The target is VapC43, a putative bacterial ribonuclease; the sequence shown may be just one domain of it.

Target sequence: MSFGIDVNILLYASDRSSPWHEKASAFLQRCAAGSEVFCIAWVTAQSYLRMATHGSIFAQPLSADEAAGNVEALLALPHCRALWEDEGFWEVYR

The starting binder is an 83-residue miniprotein: MRKIFVVKFKVNGRLFSIVMIFEDGRVKVYVFDEDDEDYVKEVDIDKEVSSDDIFDVFKVLKEAYKKLGFKDVEILSVEAVEE

Predicted structure:
């Protein structure tokens, strides 16, 4: 069975000031060790990159490189899959 | 504050452990083969990292795999030992 990661989990894990920060981080830790495949949809990656780097949303926004690096760190996990048409979209968009 | 992550993983049917020790914005990484007591590798990670950022934990793990040339890694467990 596989499931998609909610963009809010990624945002909470990136935001130390969020009351959900620790729970989101623990959830991602469990995903990394789980036997289930989890997925990052293209729209989720796009939304994360836009929101995590936006000063109106985060008091301490990430740089574009930091946000992209976070997505790439997840995609490097053995059980994480990208749900986009091909890798070319990521390289152009980032 | 010091925090330790232990990751158990499998590569080509062999079991390994990686120990990541985060302290003072740095991380020390040691890799052990579960079936070969003489196998111990230290992996040099030359960047600032925080154990409070789970993405940094994943980035350290990715860099360790890359430097050791491990491919097709199957992660079995990720455990935090101390806070």
């Amino acid at each position: 069975m596989s499931f998609g990661i909610d963009v809010n989990i990624l945002l909470y894990a990136s935001d130390r000031s969020s009351p959900w920060h620790e729970k989101a981080s623990a959830f991602l830790q469990r995903c990394a060790a789980g036997s289930e495949v989890f997925c990052i949809a293209w729209v989720t990656a796009q939304s994360y990159l836009r929101m995590a780097t936006h000063g109106s949303i985060f008091a301490q926004p990430l740089s574009a490189d930091e946000a992209a690096g976070n997505v790439e760190a997840l995609l490097a996990l053995p059980h994480c899959r990208a749900l986009w048409e091909d890798e070319g979209f990521w390289e152009v968009y980032r | 504050m010091r925090k330790i992550f232990v990751v158990k993983f499998k590569v080509n049917g062999r079991l390994f452990s990686i120990v990541m020790i985060f302290e003072d914005g740095r991380v020390k990484v040691y890799v052990f083969d579960e079936d070969d007591e003489d196998y111990v590798k230290e992996v040099d990670i030359d960047k600032e990292v925080s154990s409070d950022d789970i993405f940094d934990v994943f980035k350290v793990l990715k860099e360790a795999y890359k430097k050791l040339g491990f491919k097709d890694v199957e992660i079995l467990s990720v455990e935090a030992v101390e806070e």

The site is largely helical, spanning target Leu10 to Ala33 and Asn70 to Pro78, and the binder meets it mainly with its first helix and fifth strand. Nothing here is measured: all structures and outcomes are predictions. Each design alters the template, the best binder so far.

Q: What does A80L do in the fifth strand?

A: The ranking hardly moves, and the template stays. Leucine, like alanine, only grazes target Gln29, so the extra bulk adds no real packing.

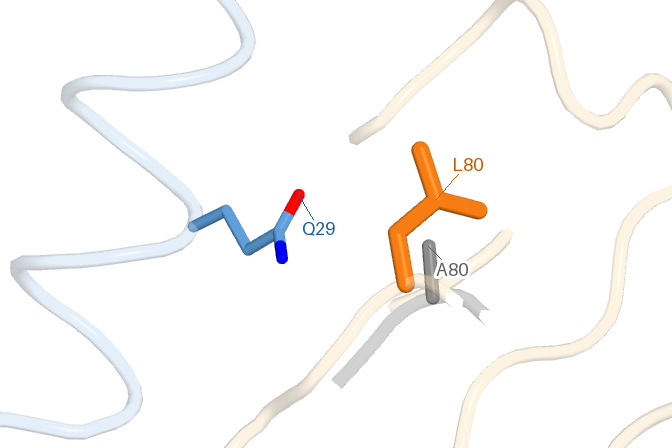
A80L near target Gln29, with the old side chain gray, the new one orange and target residues blue. In every panel, a dashed line is a polar contact in that particular model; some don't hold up in repeat predictions, and the text doesn't count them.

Q: How does F55Y+S77N+V78K fare?

A: It ranks lower and is dropped. In the template, binder Phe55 rests against target Leu10, Ala13, Asn70 and Leu74, Val78 against target Gln29, Ala32 and Ala33, and Ser77 skims target Ala33. The design has no reliable placement. Polar groups may suit these mostly nonpolar patches poorly, but no substitution can be singled out.

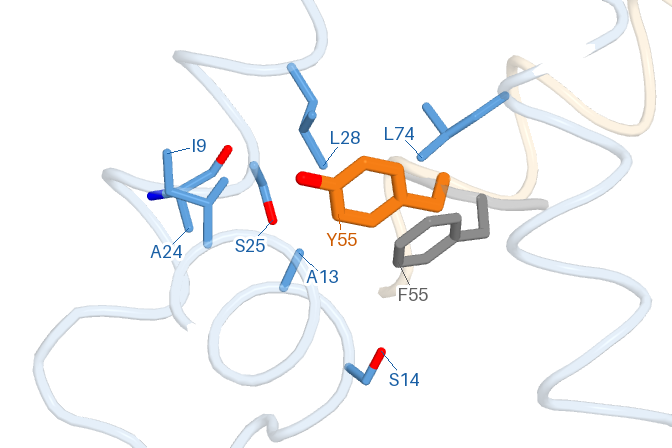
F55Y, laid onto the earlier pose, near target Ala13, Ser14, Leu28 and Leu74.

Q: What about I75R in the fifth strand?

A: This is computed to be unfavorable and is discarded. Binder Ile75 lies against target Pro78, whereas arginine leaves the binding mode uncertain. A proline ring probably prefers a hydrophobic partner to a long, charged one.

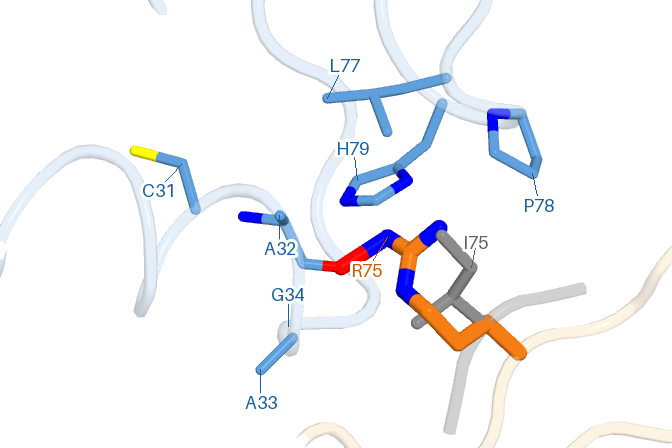
I75R near target Leu77, Pro78 and His79.

Q: What follows from K28E, a charge reversal in the third strand?

A: The design ranks higher and becomes the template. Neither side chain keeps steady contact with the target, so the interface does not explain the gain.

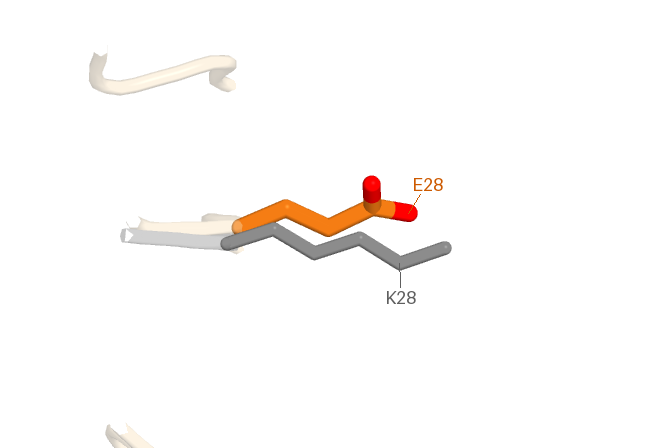
K28E, with no target residue close enough to draw.

Q: How does F58L play out in the first helix?

A: It is computed to be favorable and is kept. Phenylalanine touches target Leu28, Ala32, Ala73, Leu74 and Leu77; leucine reaches only Ala73 and Leu74, and the binder shifts. Binder Lys3 now hydrogen-bonds to target Gln29, and Asp53 forms a salt bridge with target Arg16. Binder Asp52 leaves target Arg16 and swaps a backbone hydrogen bond from His21 to Ser25, while Phe55 loses target Leu10. The smaller side chain may permit better seating.

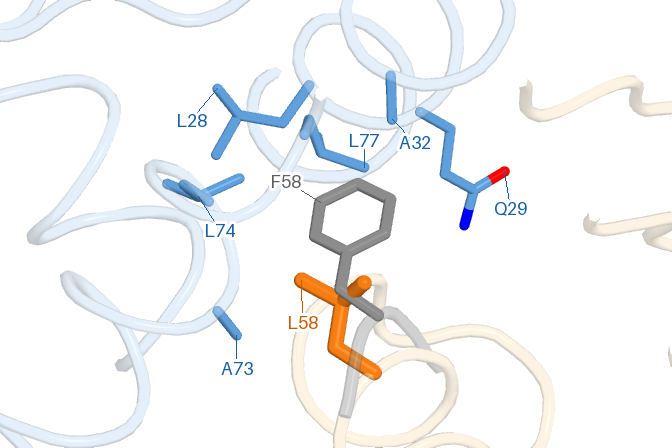
F58L among target Leu28, Ala32, Ala73, Leu74 and Leu77.

Q: And D52N, in the loop before that helix?

A: The ranking is about level, so the template stands. Asparagine removes a like-charge pairing with target Glu22 and keeps the backbone hydrogen bond to Ser25, but loses one to Gln29. These effects may cancel.

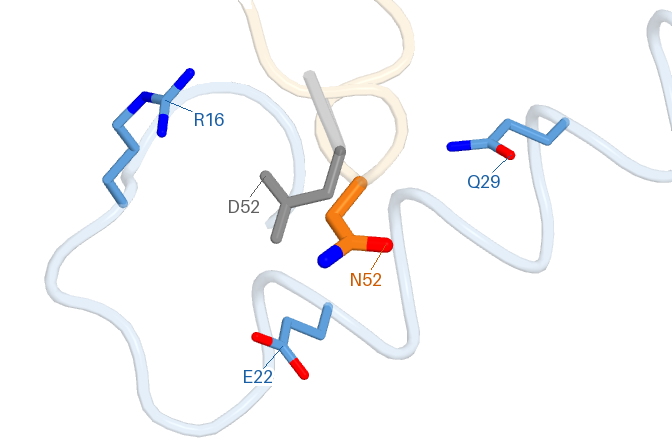
D52N near target Arg16, Glu22 and Gln29.

Q: Where does F5L+D53M+F55Y rank?

A: Far lower, and it is set aside, with no dependable model of the complex. Binder Phe5 only brushes target Gln29 in the template. Methionine cannot reproduce Asp53's salt bridge to target Arg16, and tyrosine brings a hydroxyl toward target Ala13, Leu28 and Leu74; either could contribute.

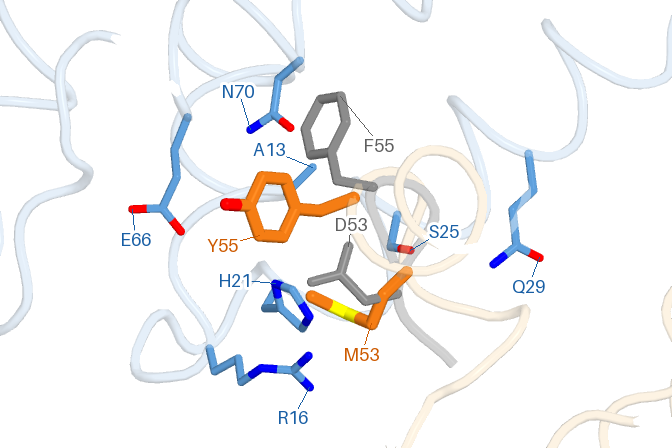
F55Y and D53M, laid onto the earlier pose, near target Ala13, Arg16, His21 and Asn70.

Q: What comes of V6I+D52N+A80I?

A: This design ranks far higher, and all three substitutions carry forward. Binder Ile80 packs against target Gln29 and Ala33, where alanine only skimmed Ala33. Asn52 settles against target Glu22 without aspartate's repulsion, position 6 has no steady contact, and Val78 loses target Ala32. Since D52N alone changes little, Ile80 is a plausible contributor, though not an isolated one.

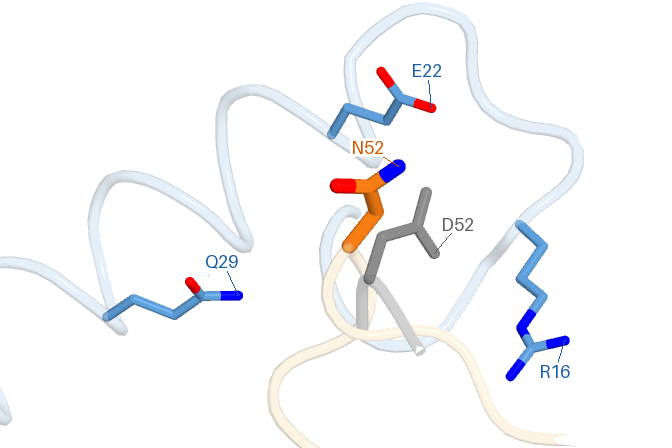
D52N beside target Arg16, Glu22 and Gln29.

Q: How does L58I+L76A+I80Q compare?

A: It is computed to be strongly unfavorable and is dropped; no convincing pose emerges. Binder Leu58's fit against target Ala73 and Leu74, or Ile80's against Gln29 and Ala33, may be upset by the changed branching or added polarity. Binder Leu76 only grazes target Pro78 to begin with.

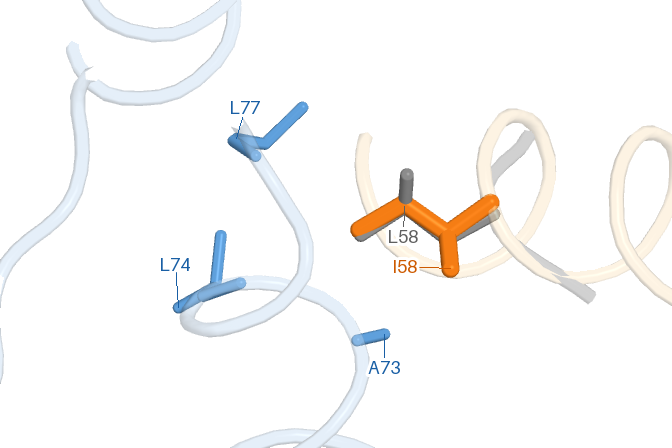
L58I near target Ala73, Leu74 and Leu77.

Q: What is the effect of F5W in the first strand?

A: The design ranks higher and takes over as template. Tryptophan lies against target Gln29 as phenylalanine does, and binder Val78 regains target Ala32. The broader ring may cover this edge of the site better.

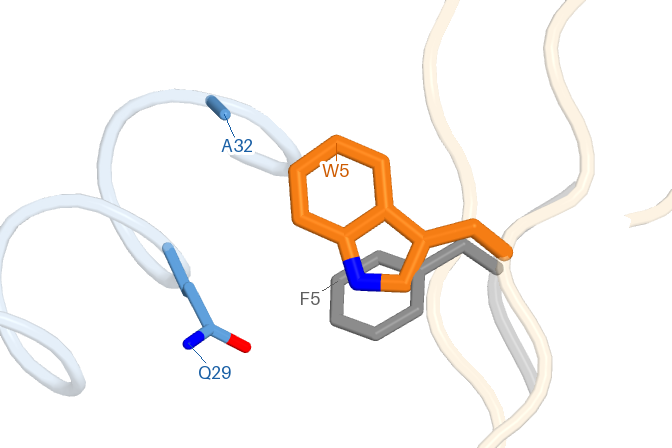
F5W near target Gln29 and Ala32.

Q: What happens with K3Q+S51A+I54L?

A: It ranks much lower and is not kept. Binder Gln3 loses lysine's hydrogen bond to target Gln29, and Leu54 loses isoleucine's packing against target Ser25 while still touching Leu28 and Gln29. Backbone hydrogen bonds from positions 51 and 54 survive, which points toward the lost side-chain contacts.

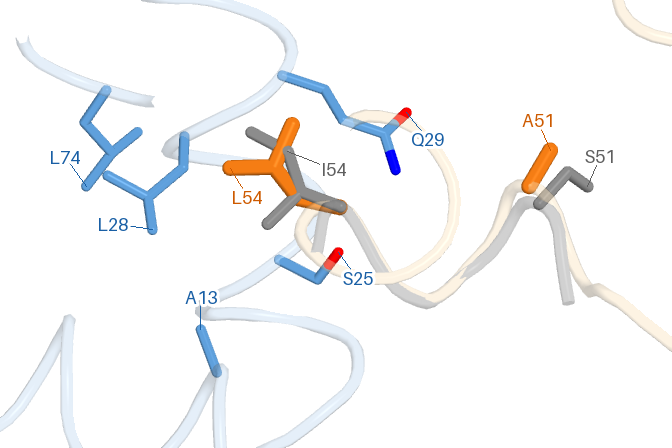
I54L and S51A near target Ser25, Leu28 and Gln29.

Q: How about D53E+S77N+I80A?

A: The result is computed to be strongly unfavorable, and the template stays. Binder Glu53 keeps the salt bridge to target Arg16 and adds a hydrogen bond to His21; position 77 still just skims target Pro78. Ala80, however, gives up isoleucine's packing, and Val78 loses target Ala33. Those losses may outweigh contacts gained elsewhere.

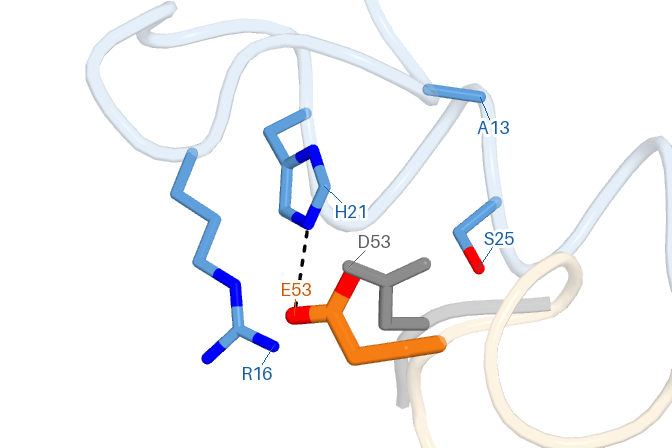
D53E near target Arg16 and His21.

Q: Where does M1G+K59R+V81I land?

A: It ranks higher, so all three enter the template. Binder Lys59 only brushes target Glu66 and Asn70, whereas arginine hydrogen-bonds to Asn70, despite nearing the like-charged target Arg16. Positions 1 and 81 have no steady contacts, making the new bond a likely but unproven explanation.

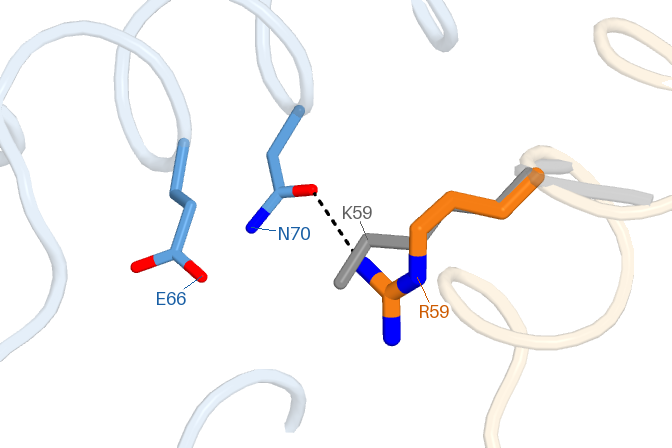
K59R near target Glu66 and Asn70.

Q: What does I54A+F55M+L58F do to the first helix?

A: The design ranks far lower and is discarded. Binder Ala54 loses target Leu28, Gln29 and the backbone hydrogen bond to Ser25, while Met55 loses target Ser14 and Leu74. Phe58 adds target Leu74, but the neighboring loop's contacts weaken. The helix probably fits less snugly overall.

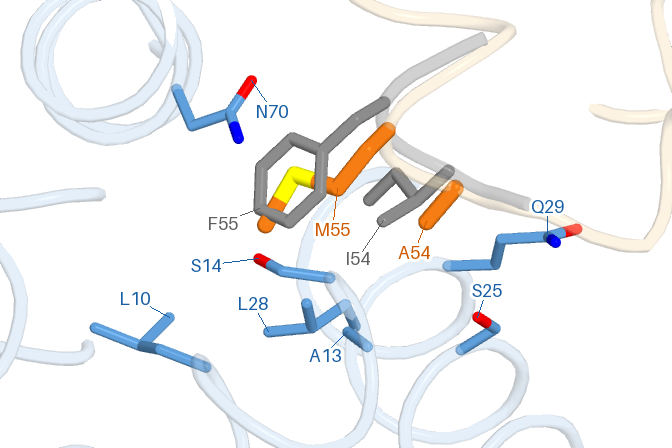
F55M and I54A among target Ala13, Ser14, Ser25, Leu28 and Gln29.

Q: What about D38E, in a binder loop?

A: It ranks about the same and is not adopted. The charge is conserved and neither residue steadily touches the target; binder Asn52 loses its packing against target Glu22 at no apparent cost.

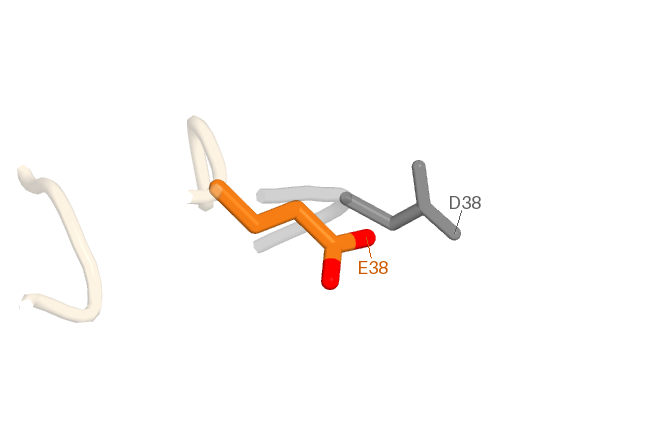
D38E, with the old binder laid onto the new pose and no target residue close enough to draw.

Q: How does I80L fare?

A: It is computed to be unfavorable, so isoleucine stays. Leucine only grazes target Gln29 and Ala33, and contacts elsewhere rearrange. Together with A80L's lack of effect, this suggests that shape matters here: isoleucine branches nearer the backbone and may fill the space better.

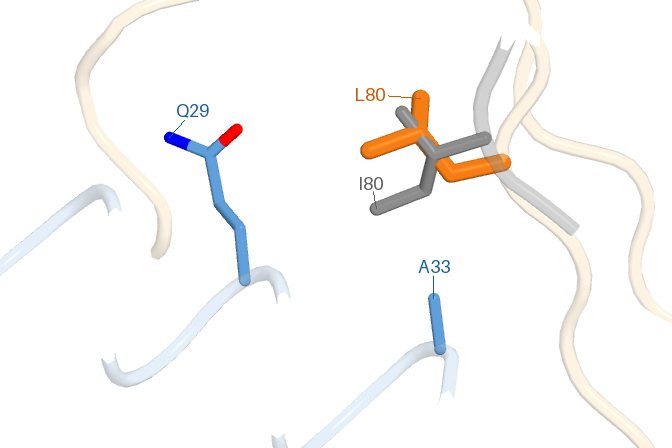
I80L beside target Gln29 and Ala33.

Q: What results from D53N+L58I+I80M?

A: The design ranks much lower and is dropped. Neutral binder Asn53 keeps target His21 but loses the Arg16 salt bridge, Met80 only brushes target Gln29 and Ala33, and Arg59 loses its hydrogen bond to target Asn70. Binder Ile58 adds target Leu74, apparently too little to compensate.

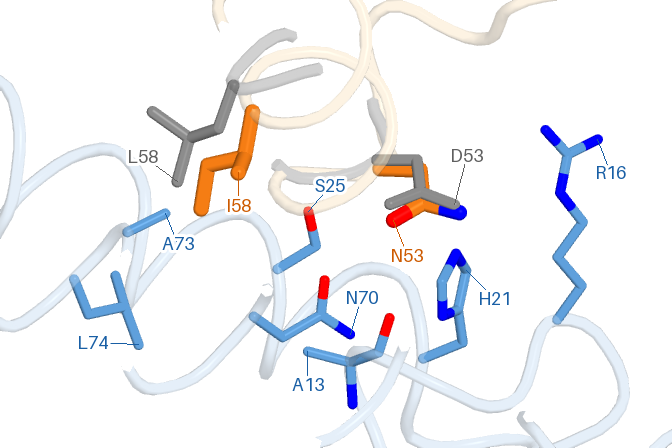
D53N and L58I near target Arg16, His21, Ala73 and Leu74.

The best design, ranking far higher than the start and with a confidently predicted interface, carries M1G+F5W+V6I+K28E+D52N+F58L+K59R+A80I+V81I.

Its sequence: GRKIWIVKFKVNGRLFSIVMIFEDGRVEVYVFDEDDEDYVKEVDIDKEVSSNDIFDVLRVLKEAYKKLGFKDVEILSVEIIEE

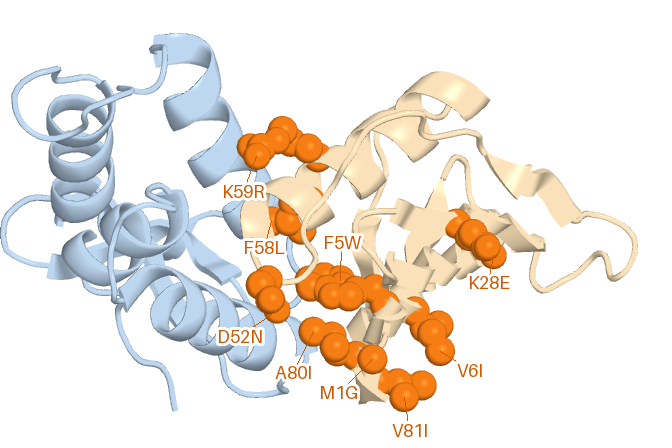
The final complex, with the target pale blue, the binder pale orange and side chains that differ from the start as orange spheres.

The predictions favor well-shaped hydrophobic side chains across this site. In the binder's helix, Ile54 covers target Ser25, Leu28 and Gln29, Phe55 covers target Ala13, Ser14, Asn70 and Leu74, and the modest Leu58 meets target Ala73. From the strands, Ile75 meets target Ala76 and Pro78, while Trp5, Val78 and Ile80 cover target Gln29, Ala32 and Ala33. Polar contacts complete the model: binder Asp53 and Asp56 pair with target Arg16, Lys3 bonds to target Gln29, Arg59 to target Asn70, and the backbone at 51, 52 and 54 to target Gln29 or Ser25.

Single substitutions argue against arginine at binder position 75, phenylalanine at 58 and leucine in place of Ile80. Replacing Lys3, Ile54 or Phe55, or neutralizing Asp53, also looks risky, though that evidence comes only from combined substitutions.